Nanobody substitutions against histidinol-phosphatase

This site on histidinol-phosphatase poses a problem of mixed chemistry. Hydrophobic side chains lie among charged ones, across helices and loops, and a nanobody has to cover the nonpolar surface while compensating any polar group that it takes away from water. All structures and binding effects described here are computational predictions, not measurements.

Target sequence: MRLALFDLDNTLLGGDSDHAWGDYLCERGFLDPIAYKTRNDEFYQDYLAGKLDNAAYLNFCLEILGRTEMAVLDAWHSDYMRDCIEPIVLPQALELLKKHRDAGDKLVIITATNRFVTAPIAARLGVETLIATECEMVDGRYSGRSTDIPCFREGKVTRLNRWLEETGYSLDDSYFYSDSMNDLPLLEQVANPVAVDPDPNLRAEAEKRGWPVISLRG

Starting nanobody: EVQLVESGGGLVKPGGSLRLSCAASGFTFSDYYMAWFRQAPGKEREFVSAINTKGFPIYADSVKGRFTISRDNAKNSLYLQMNSLRAEDTAVYYCARVDAKEYTWSASELEYWGQGTLVTVSS

Folding the sequences together gives this model.
């Protein structure tokens, strides 16, 4: 069975699900927008300086999960799906997923965004297999920290390879769809890399390598 | 001293309506998020609804479309309008204060609760 691998944010969605989650909480007053922006700007400055602490950034993104009961998180996520995610589900992304599904391919979403945010989105898109940044659970509650290897850059390859070993799938004839140069390590591993609405760096790289460049936005 | 006093509970037939009130004192009500939880016999306290300082509500899936939370900051009061009541809504309903600056939304970590008001839905 051939693998069809998909990045989520800005590939199958017309936006970033993690950014939209933070915006939802701030707009509804469940996070302080001034405190959130101040901390986020500090992480962005560290990113520009080449010294971003990825673990600290993930913990910043996840800390509200550790302060909130599961029923409240579920209520928030249900509203977020209706108000923030549904409007950015791309009709052409649904058609692409259907094309691969009708061809008998195994569909896999592989994303840097955490599993709490993304699992209901994957279900909405009809994709059963999700490889995402994992959230630590302690006694049935989120701790507010990430666990396992982050599903980001080379970490996507590491997480995918572990999944391949566990399931017996191979990358023979595989597809990977992504918008971001951050995914170059995984794009280099698949048989059919496809740039989708790519950032300028990935567009240039795709053109140089002869990789297809497509749009799911119009 | 923080005080939260619920009222408005009672016996109602299935399909009926009740309006719960929570009178708050001892703090600046408009600075805090407020929530309703409920506890059915033999069960843990469960989330029902919450409302932030700007009046944006959230609801547990089990009550969405039937219950409406609101607040009146001038009267230091929180309300829960409960329509289309079902037998499974039978519980003691608790008003709770949520500290927006600490951003904790866990029943086990919330410090300030009312005494509760009993709602019984029965034919």
């Amino acid at each position: 069975m051939r693998l069809a691998l998909f990045d989520l944010d800005n590939t199958l969605l017309g936006g970033d699900s993690d950014h939209a989650w933070g915006d939802y909480l701030c707009e509804r007053g469940f996070l302080d927008p001034i405190a959130y922006k101040t901390r986020n700007d500090e992480f962005y400055q560290d990113y520009l300086a080449g010294k971003l602490d990825n673990a600290a950034y993930l913990n910043f993104c996840l800390e509200i999960l550790g302060r909130t009961e599961m029923a409240v998180l579920d209520a928030w996520h249900s509203d977020y799906m209706r108000d923030c995610i549904e409007p950015i589900v791309l009709p052409q992304a649904l058609e692409l997923l259907k094309k691969h599904r009708d061809a008998g391919d195994k569909l896999v979403i592989i994303t840097a965004t955490n599993r709490f945010v993304t699992a209901p989105i994957a279900a909405r898109l009809g994709v059963e297999t999700l490889i995402a940044t994992e959230c630590e659970m302690v006694d049935g509650r989120y701790s507010g920290r990430s666990t396992d290897i982050p599903c980001f850059r080379e970490g996507k390859v590491t997480r995918l390879n572990r999944w391949l070993e566990e399931t017996g799938y191979s990358l023979d004839d595989s597809y990977f769809y992504s918008d971001s140069m951050n995914d170059l390590p995984l794009l280099e591993q698949v048989a059919n890399p496809v740039a989708v609405d790519p950032d300028p760096n990935l567009r240039a790289e795709a053109e140089k390598r002869g990789w297809p460049v497509i749009s799911l936005r119009g | 001293e923080v005080q939260l006093v619920e009222s408005g509970g009672g016996l109602v037939k299935p399909g009926g309506s009740l309006r719960l009130s929570c009178a708050a004192s001892g703090f600046t009500f408009s600075d805090y998020y407020m929530a309703w939880f409920r506890q059915a016999p033999g069960k843990e306290r469960e989330f029902v609804s919450a409302i932030n300082t700007k009046g944006f509500p959230i609801y547990a899936d089990s009550v969405k479309g039937r219950f409406t939370i609101s607040r009146d900051n001038a009267k230091n009061s929180l309300y829960l309008q409960m329509n289309s009541l079902r037998a499974e809504d039978t519980a003691v309903y608790y008003c709770a204060r949520v500290d927006a600056k600490e951003y904790t939304w866990s029943a086990s970590e919330l410090e300030y609760w009312g005494q509760g008001t009993l709602v019984t839905v029965s034919s």

Numbering is sequential along each chain and follows no antibody scheme. The starting nanobody is the first working design, and only an improvement replaces it.

The first substitution is I58->R in CDR2, where isoleucine rests against target F30, A75 and W76. The model says it greatly weakens the interface. No reliable pose emerges, probably because a long, charged side chain suits this nonpolar patch poorly.

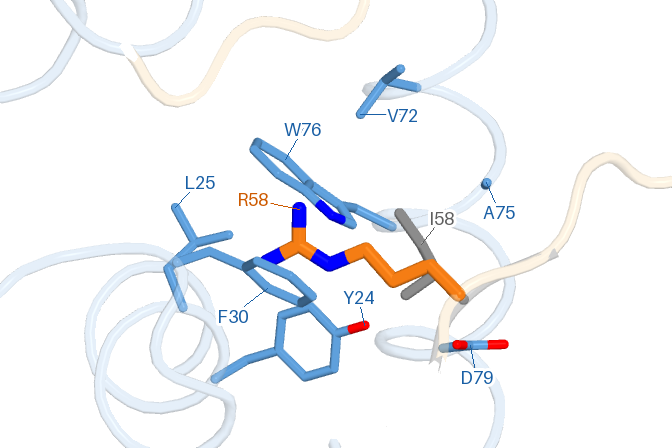
I58->R laid onto the earlier pose near target F30, A75 and W76, with the old side chain gray, the new one orange and target residues blue. These views use one predicted model apiece and draw its polar contacts as dashes; only those that persist from model to model count as bonds in the text.

N52->D changes a CDR2 asparagine that hydrogen bonds to the backbone of target R28. According to the prediction, this variant binds far worse than the working design, and its placement is uncertain. Aspartate is similar in size but charged and unable to donate a hydrogen bond, a likely handicap beside a backbone carbonyl.

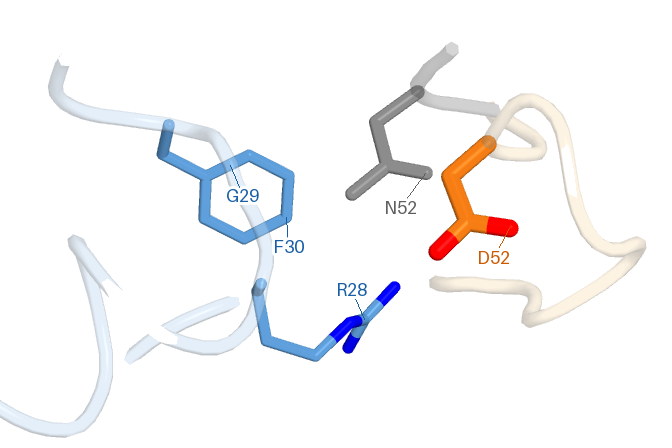
N52->D beside target R28, G29 and F30.

Y103->D replaces a CDR3 tyrosine lying against target L31. With aspartate in place, predicted binding is much weaker. The model settles on no clear pose, and a plausible cause is the exchange of hydrophobic cover for a charge.

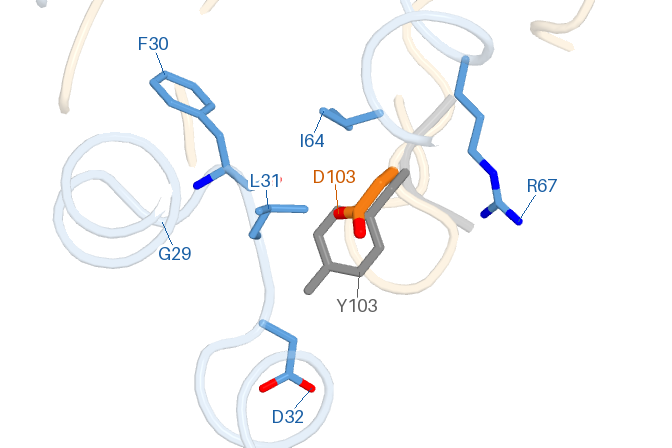
Y103->D near target L31, I64 and R67.

The next design combines W105->I and S106->D in CDR3. The tryptophan contacts target F30, T68, V72 and W76 and pairs its backbone with those of R67 and E69, while the serine only grazes target R67, E69 and R141. For predicted binding, the pair is strongly detrimental. There is no dependable pose, and this design cannot separate the two effects.

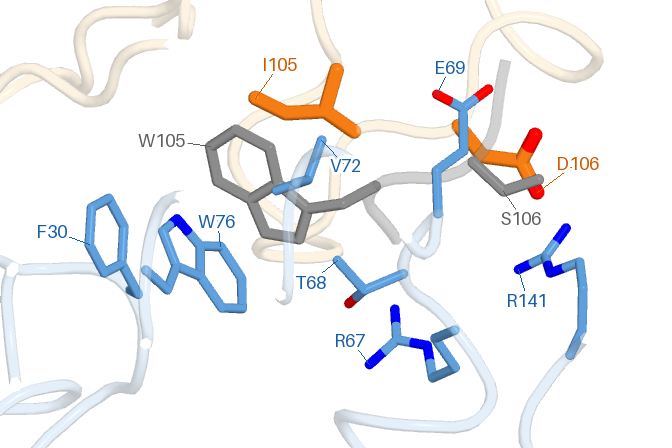
W105->I and S106->D with target F30, E69, W76 and R141.

Y59->M alters a CDR2 residue that just brushes target A75. The model says it weakens the interface, leaving the binding geometry unresolved. So marginal a contact does not explain the loss.

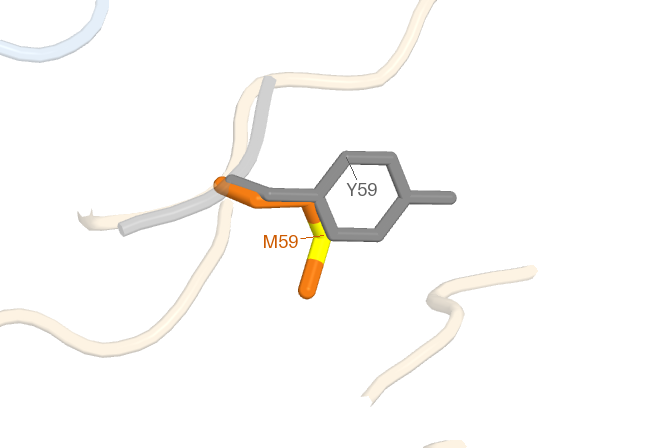
Y59->M, with no target residue close enough to be drawn.

W105->S removes the indole ring from target F30, T68, V72 and W76, this time as a lone substitution. The variant is predicted to bind far worse and cannot be placed reliably. Serine is presumably too small and polar to fill the space.

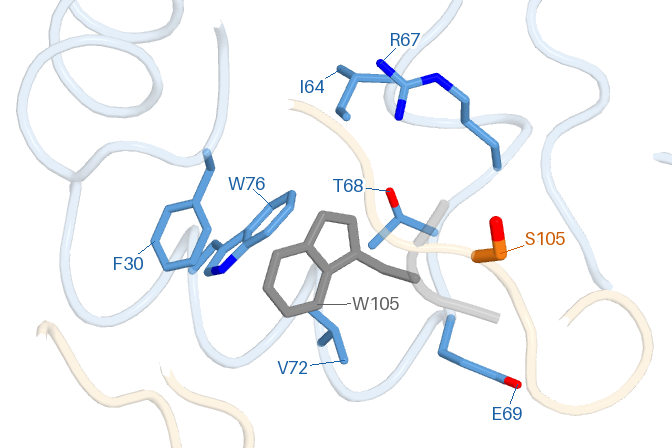
W105->S among target F30, T68, V72 and W76.

W105->L exchanges the same ring for an aliphatic side chain. With leucine in place, computed binding is much weaker, again without a trustworthy pose. Hydrophobicity alone seems insufficient, which suggests that the size and flat shape of the indole matter.

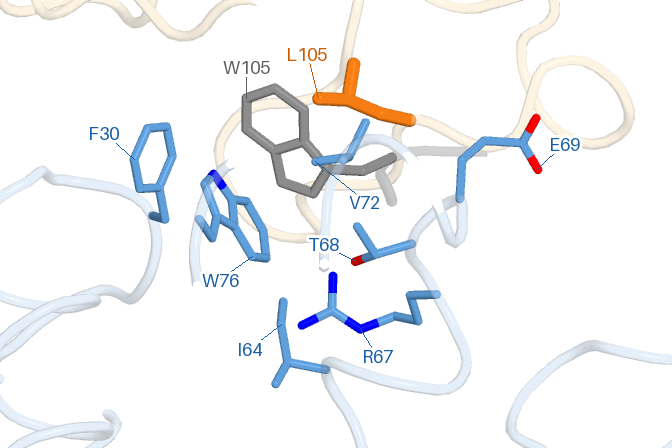
W105->L facing target F30, V72 and W76.

S106->L enlarges the serine that skims target R67, E69 and R141. As far as predicted binding goes, it is strongly beneficial. Leucine fits against target R67, T68, E69 and R141, and binder E109 gains a salt bridge to R67. Long charged side chains have hydrocarbon stems, and leucine probably profits from covering them. This becomes the working design.

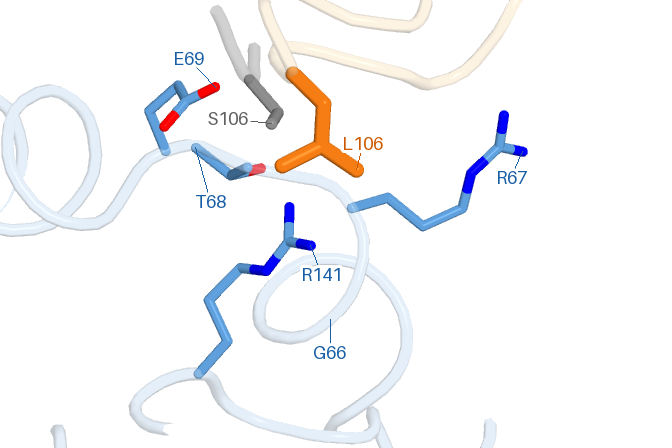
S106->L beside target R67, T68, E69 and R141.

L106->Y puts an aromatic ring where leucine meets target R67, T68, E69 and R141. The model says it sharply weakens the interface. Tyrosine keeps those neighbours and adds hydrogen bonds to R141 and the T68 backbone. However, binder E109 loses its salt bridge, and binder W105 loses a hydrogen bond that it makes to the target F30 backbone in the working design. The bulkier ring may displace CDR3, costing more than its new bonds return.

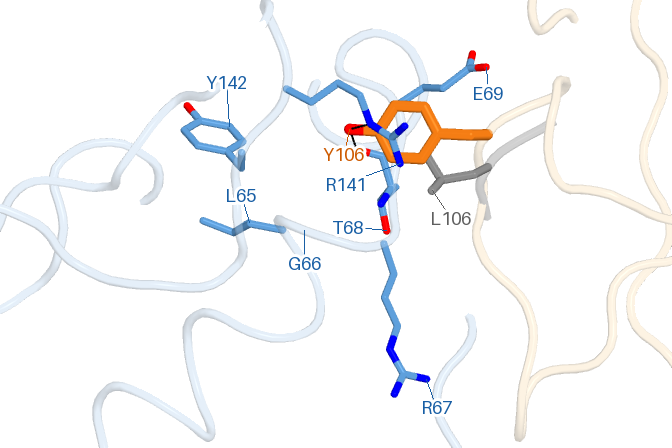
L106->Y with target R67, T68, E69 and R141.

F56->W enlarges a CDR2 ring that leans on target R28. According to the prediction, the variant binds about as well as the working design. Tryptophan touches the same arginine and apparently adds nothing useful, so F56 stays.

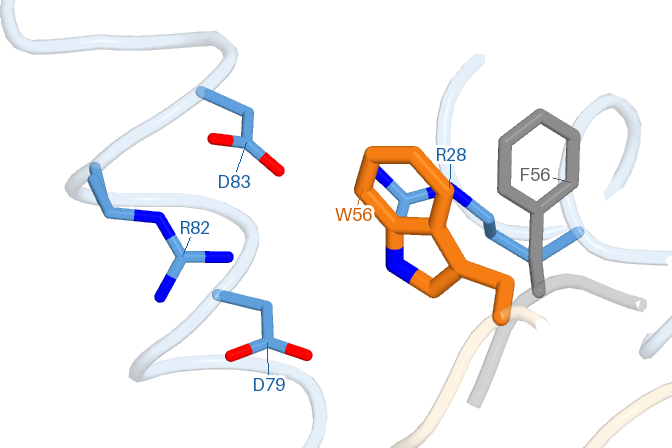
F56->W near target R28, D79 and R82.

F56->R and W105->L come together, changing the ring on target R28 and the indole on target F30, T68, V72 and W76. With both in place, predicted binding is far weaker, and no convincing pose remains. Arginine may repel R28, but the earlier result for W105->L alone could account for the loss.

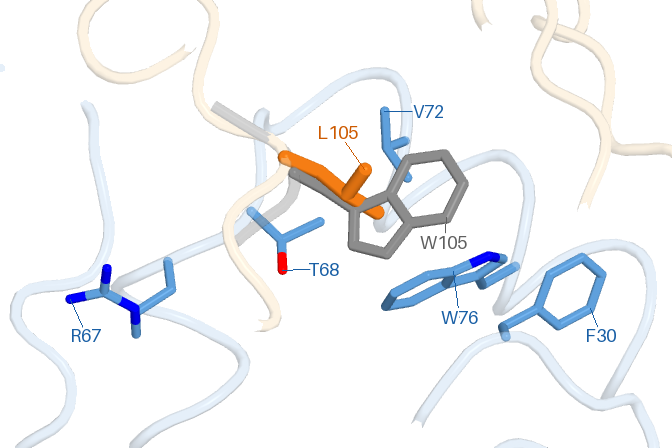
The W105->L substitution of this pair, near target F30, V72 and W76.

Another pair joins I51->Y, at a CDR2 position in faint contact with target F30, to W105->I, at the indole beside F30 and W76. For modelled binding, the combination is detrimental. Y51 makes no lasting target contact. I105 keeps the backbone bonds to target R67 and E69, but its packing shrinks to V72. Elsewhere contacts shift: binder F37 reaches target E69, while binder Y33 stops packing against G29 and F30. Losing the indole is a likely cause, though it is not isolated here.

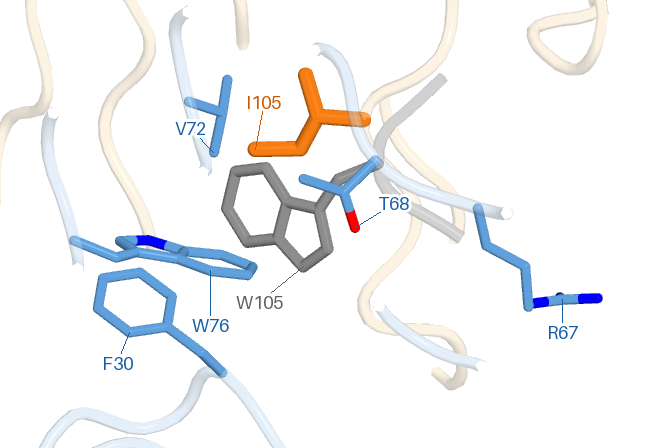
The W105->I substitution of this pair, with target F30, T68, V72 and W76.

Y33->N and Y103->M replace two tyrosines. In CDR1, Y33 covers target G29 and F30 and hydrogen bonds to the G29 backbone, while Y103 now touches target L31, E63 and I64. The model says the pair strengthens the interface. N33 keeps the hydrogen bond, M103 keeps the L31 contact, and binder L106 loses target R141. These reduced contacts do not explain the gain, and neither substitution can take sole credit. Both carry forward.

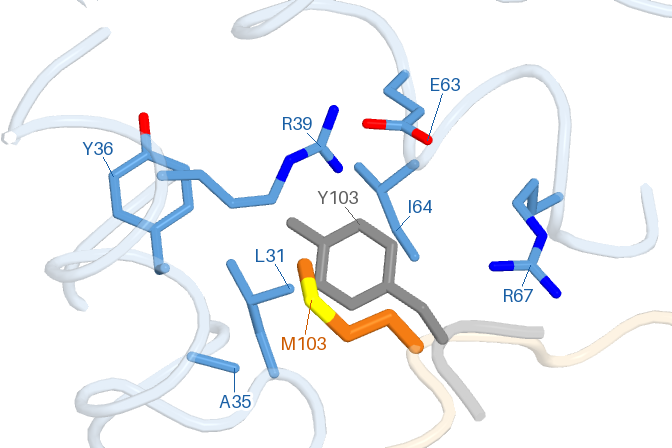
The Y103->M substitution of this pair, near target L31, Y36, E63 and I64.

N52->S shortens the residue that bonds to the target R28 backbone and now also touches F30. The variant is predicted to bind better than the working design. Serine preserves both interactions and adds packing against target G29. Binder N33 and K54 gain hydrogen bonds to the backbones of target F30 and E27 respectively, and binder L106 regains R141. A smaller hydrogen bond donor probably lets the loops sit closer. S52 joins the working design.

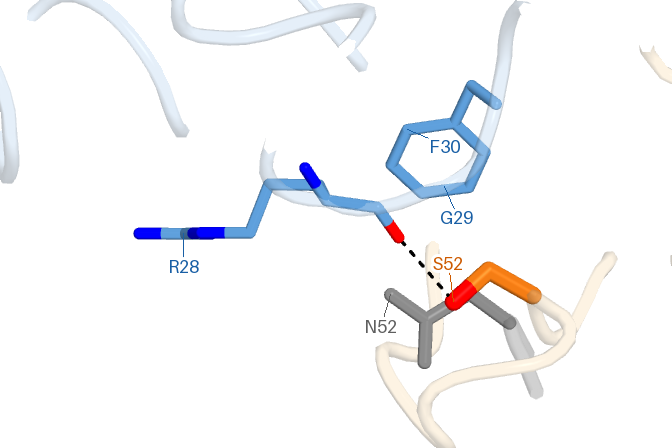
N52->S beside target R28, G29 and F30.

N33->W accompanies L106->Y. The asparagine bonds to the backbone of target G29 and F30, and the leucine lies along R67, T68, E69 and R141. With both substitutions in place, computed binding is much weaker. W33 covers G29 and F30 but drops the bond to F30, Y106 trades a backbone bond with target R67 for a bond to the G66 backbone, and binder A100 loses target L31 and D32. Crowding is a reasonable inference, consistent with the earlier tyrosine at 106.

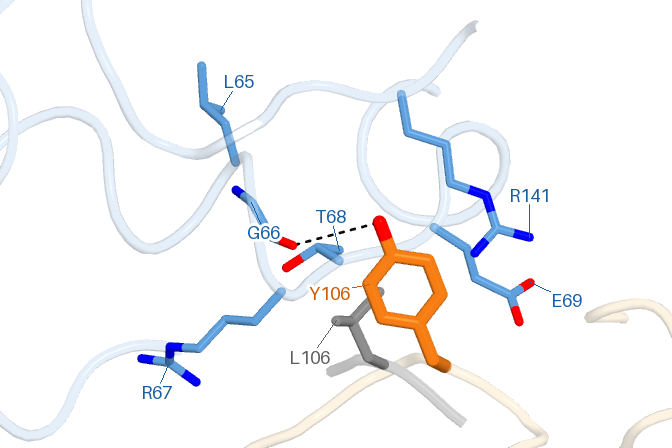
The L106->Y substitution of this pair, with target G66, R67, E69 and R141.

M103->F changes a methionine that now touches target L31 and Y36. As far as predicted binding goes, it is roughly neutral. Phenylalanine contacts target A35 and Y36, and its backbone bonds to R67. One nonpolar contact seems to substitute for another, and M103 stays.

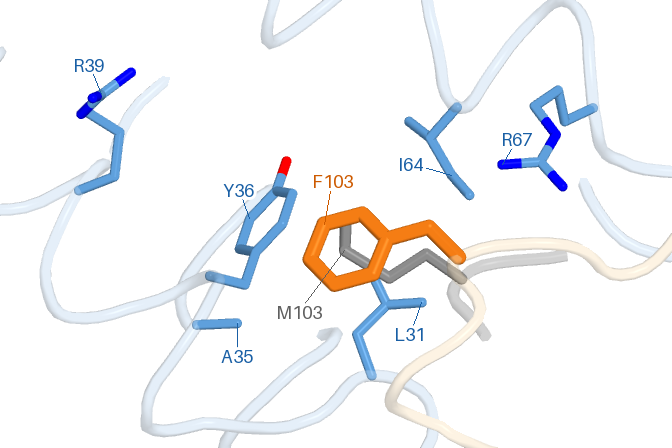
M103->F near target L31, A35, Y36 and R67.

T53->S trims a CDR2 residue that scarcely reaches target G29. The model says interface strength is essentially unchanged. Serine has no persistent target contact. The binder's M103 backbone gains a bond to target R67, while the bond from N33 to target F30 and the contact from L106 to target R141 lapse. The methyl group appears dispensable, but without a gain T53 stays.

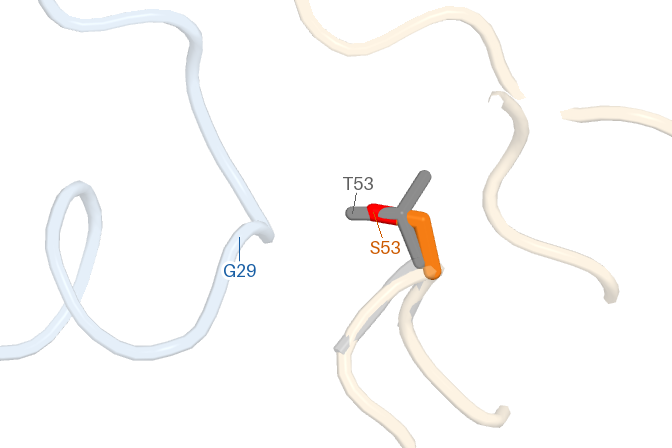
T53->S beside target G29.

The best design overall carries Y33->N, N52->S, Y103->M and S106->L. It is predicted to bind far better than the start, with a confidently modelled interface.

Final sequence: EVQLVESGGGLVKPGGSLRLSCAASGFTFSDYNMAWFRQAPGKEREFVSAISTKGFPIYADSVKGRFTISRDNAKNSLYLQMNSLRAEDTAVYYCARVDAKEMTWLASELEYWGQGTLVTVSS

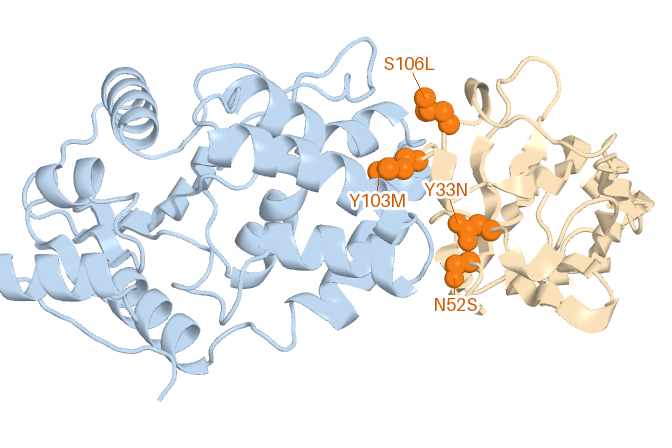
The whole final complex, with the target pale blue, the binder pale orange and side chains that differ from the start as orange spheres.

The predictions favor a nonpolar centre built from binder W105 and I58 against target F30 and W76. Beside it, they favor leucine at binder 106 along the target loop at T68 and E69, with backbone hydrogen bonds from CDR3 and a salt bridge from E109 to target R67. Along the target backbone from R28 to F30, they favor compact hydrogen bond donors: serine at binder 52 and asparagine at 33, the latter improving only as part of a pair with M103. Binder 103 accepts methionine or phenylalanine, 56 accepts phenylalanine or tryptophan, and 53 accepts threonine or serine.

The predictions argue against smaller replacements for W105, arginine at 58, aspartate at 52 or 103, methionine at 59 and tyrosine at 106. That last case suggests judging any new hydrogen bond by what the rest of the interface gives up to make it.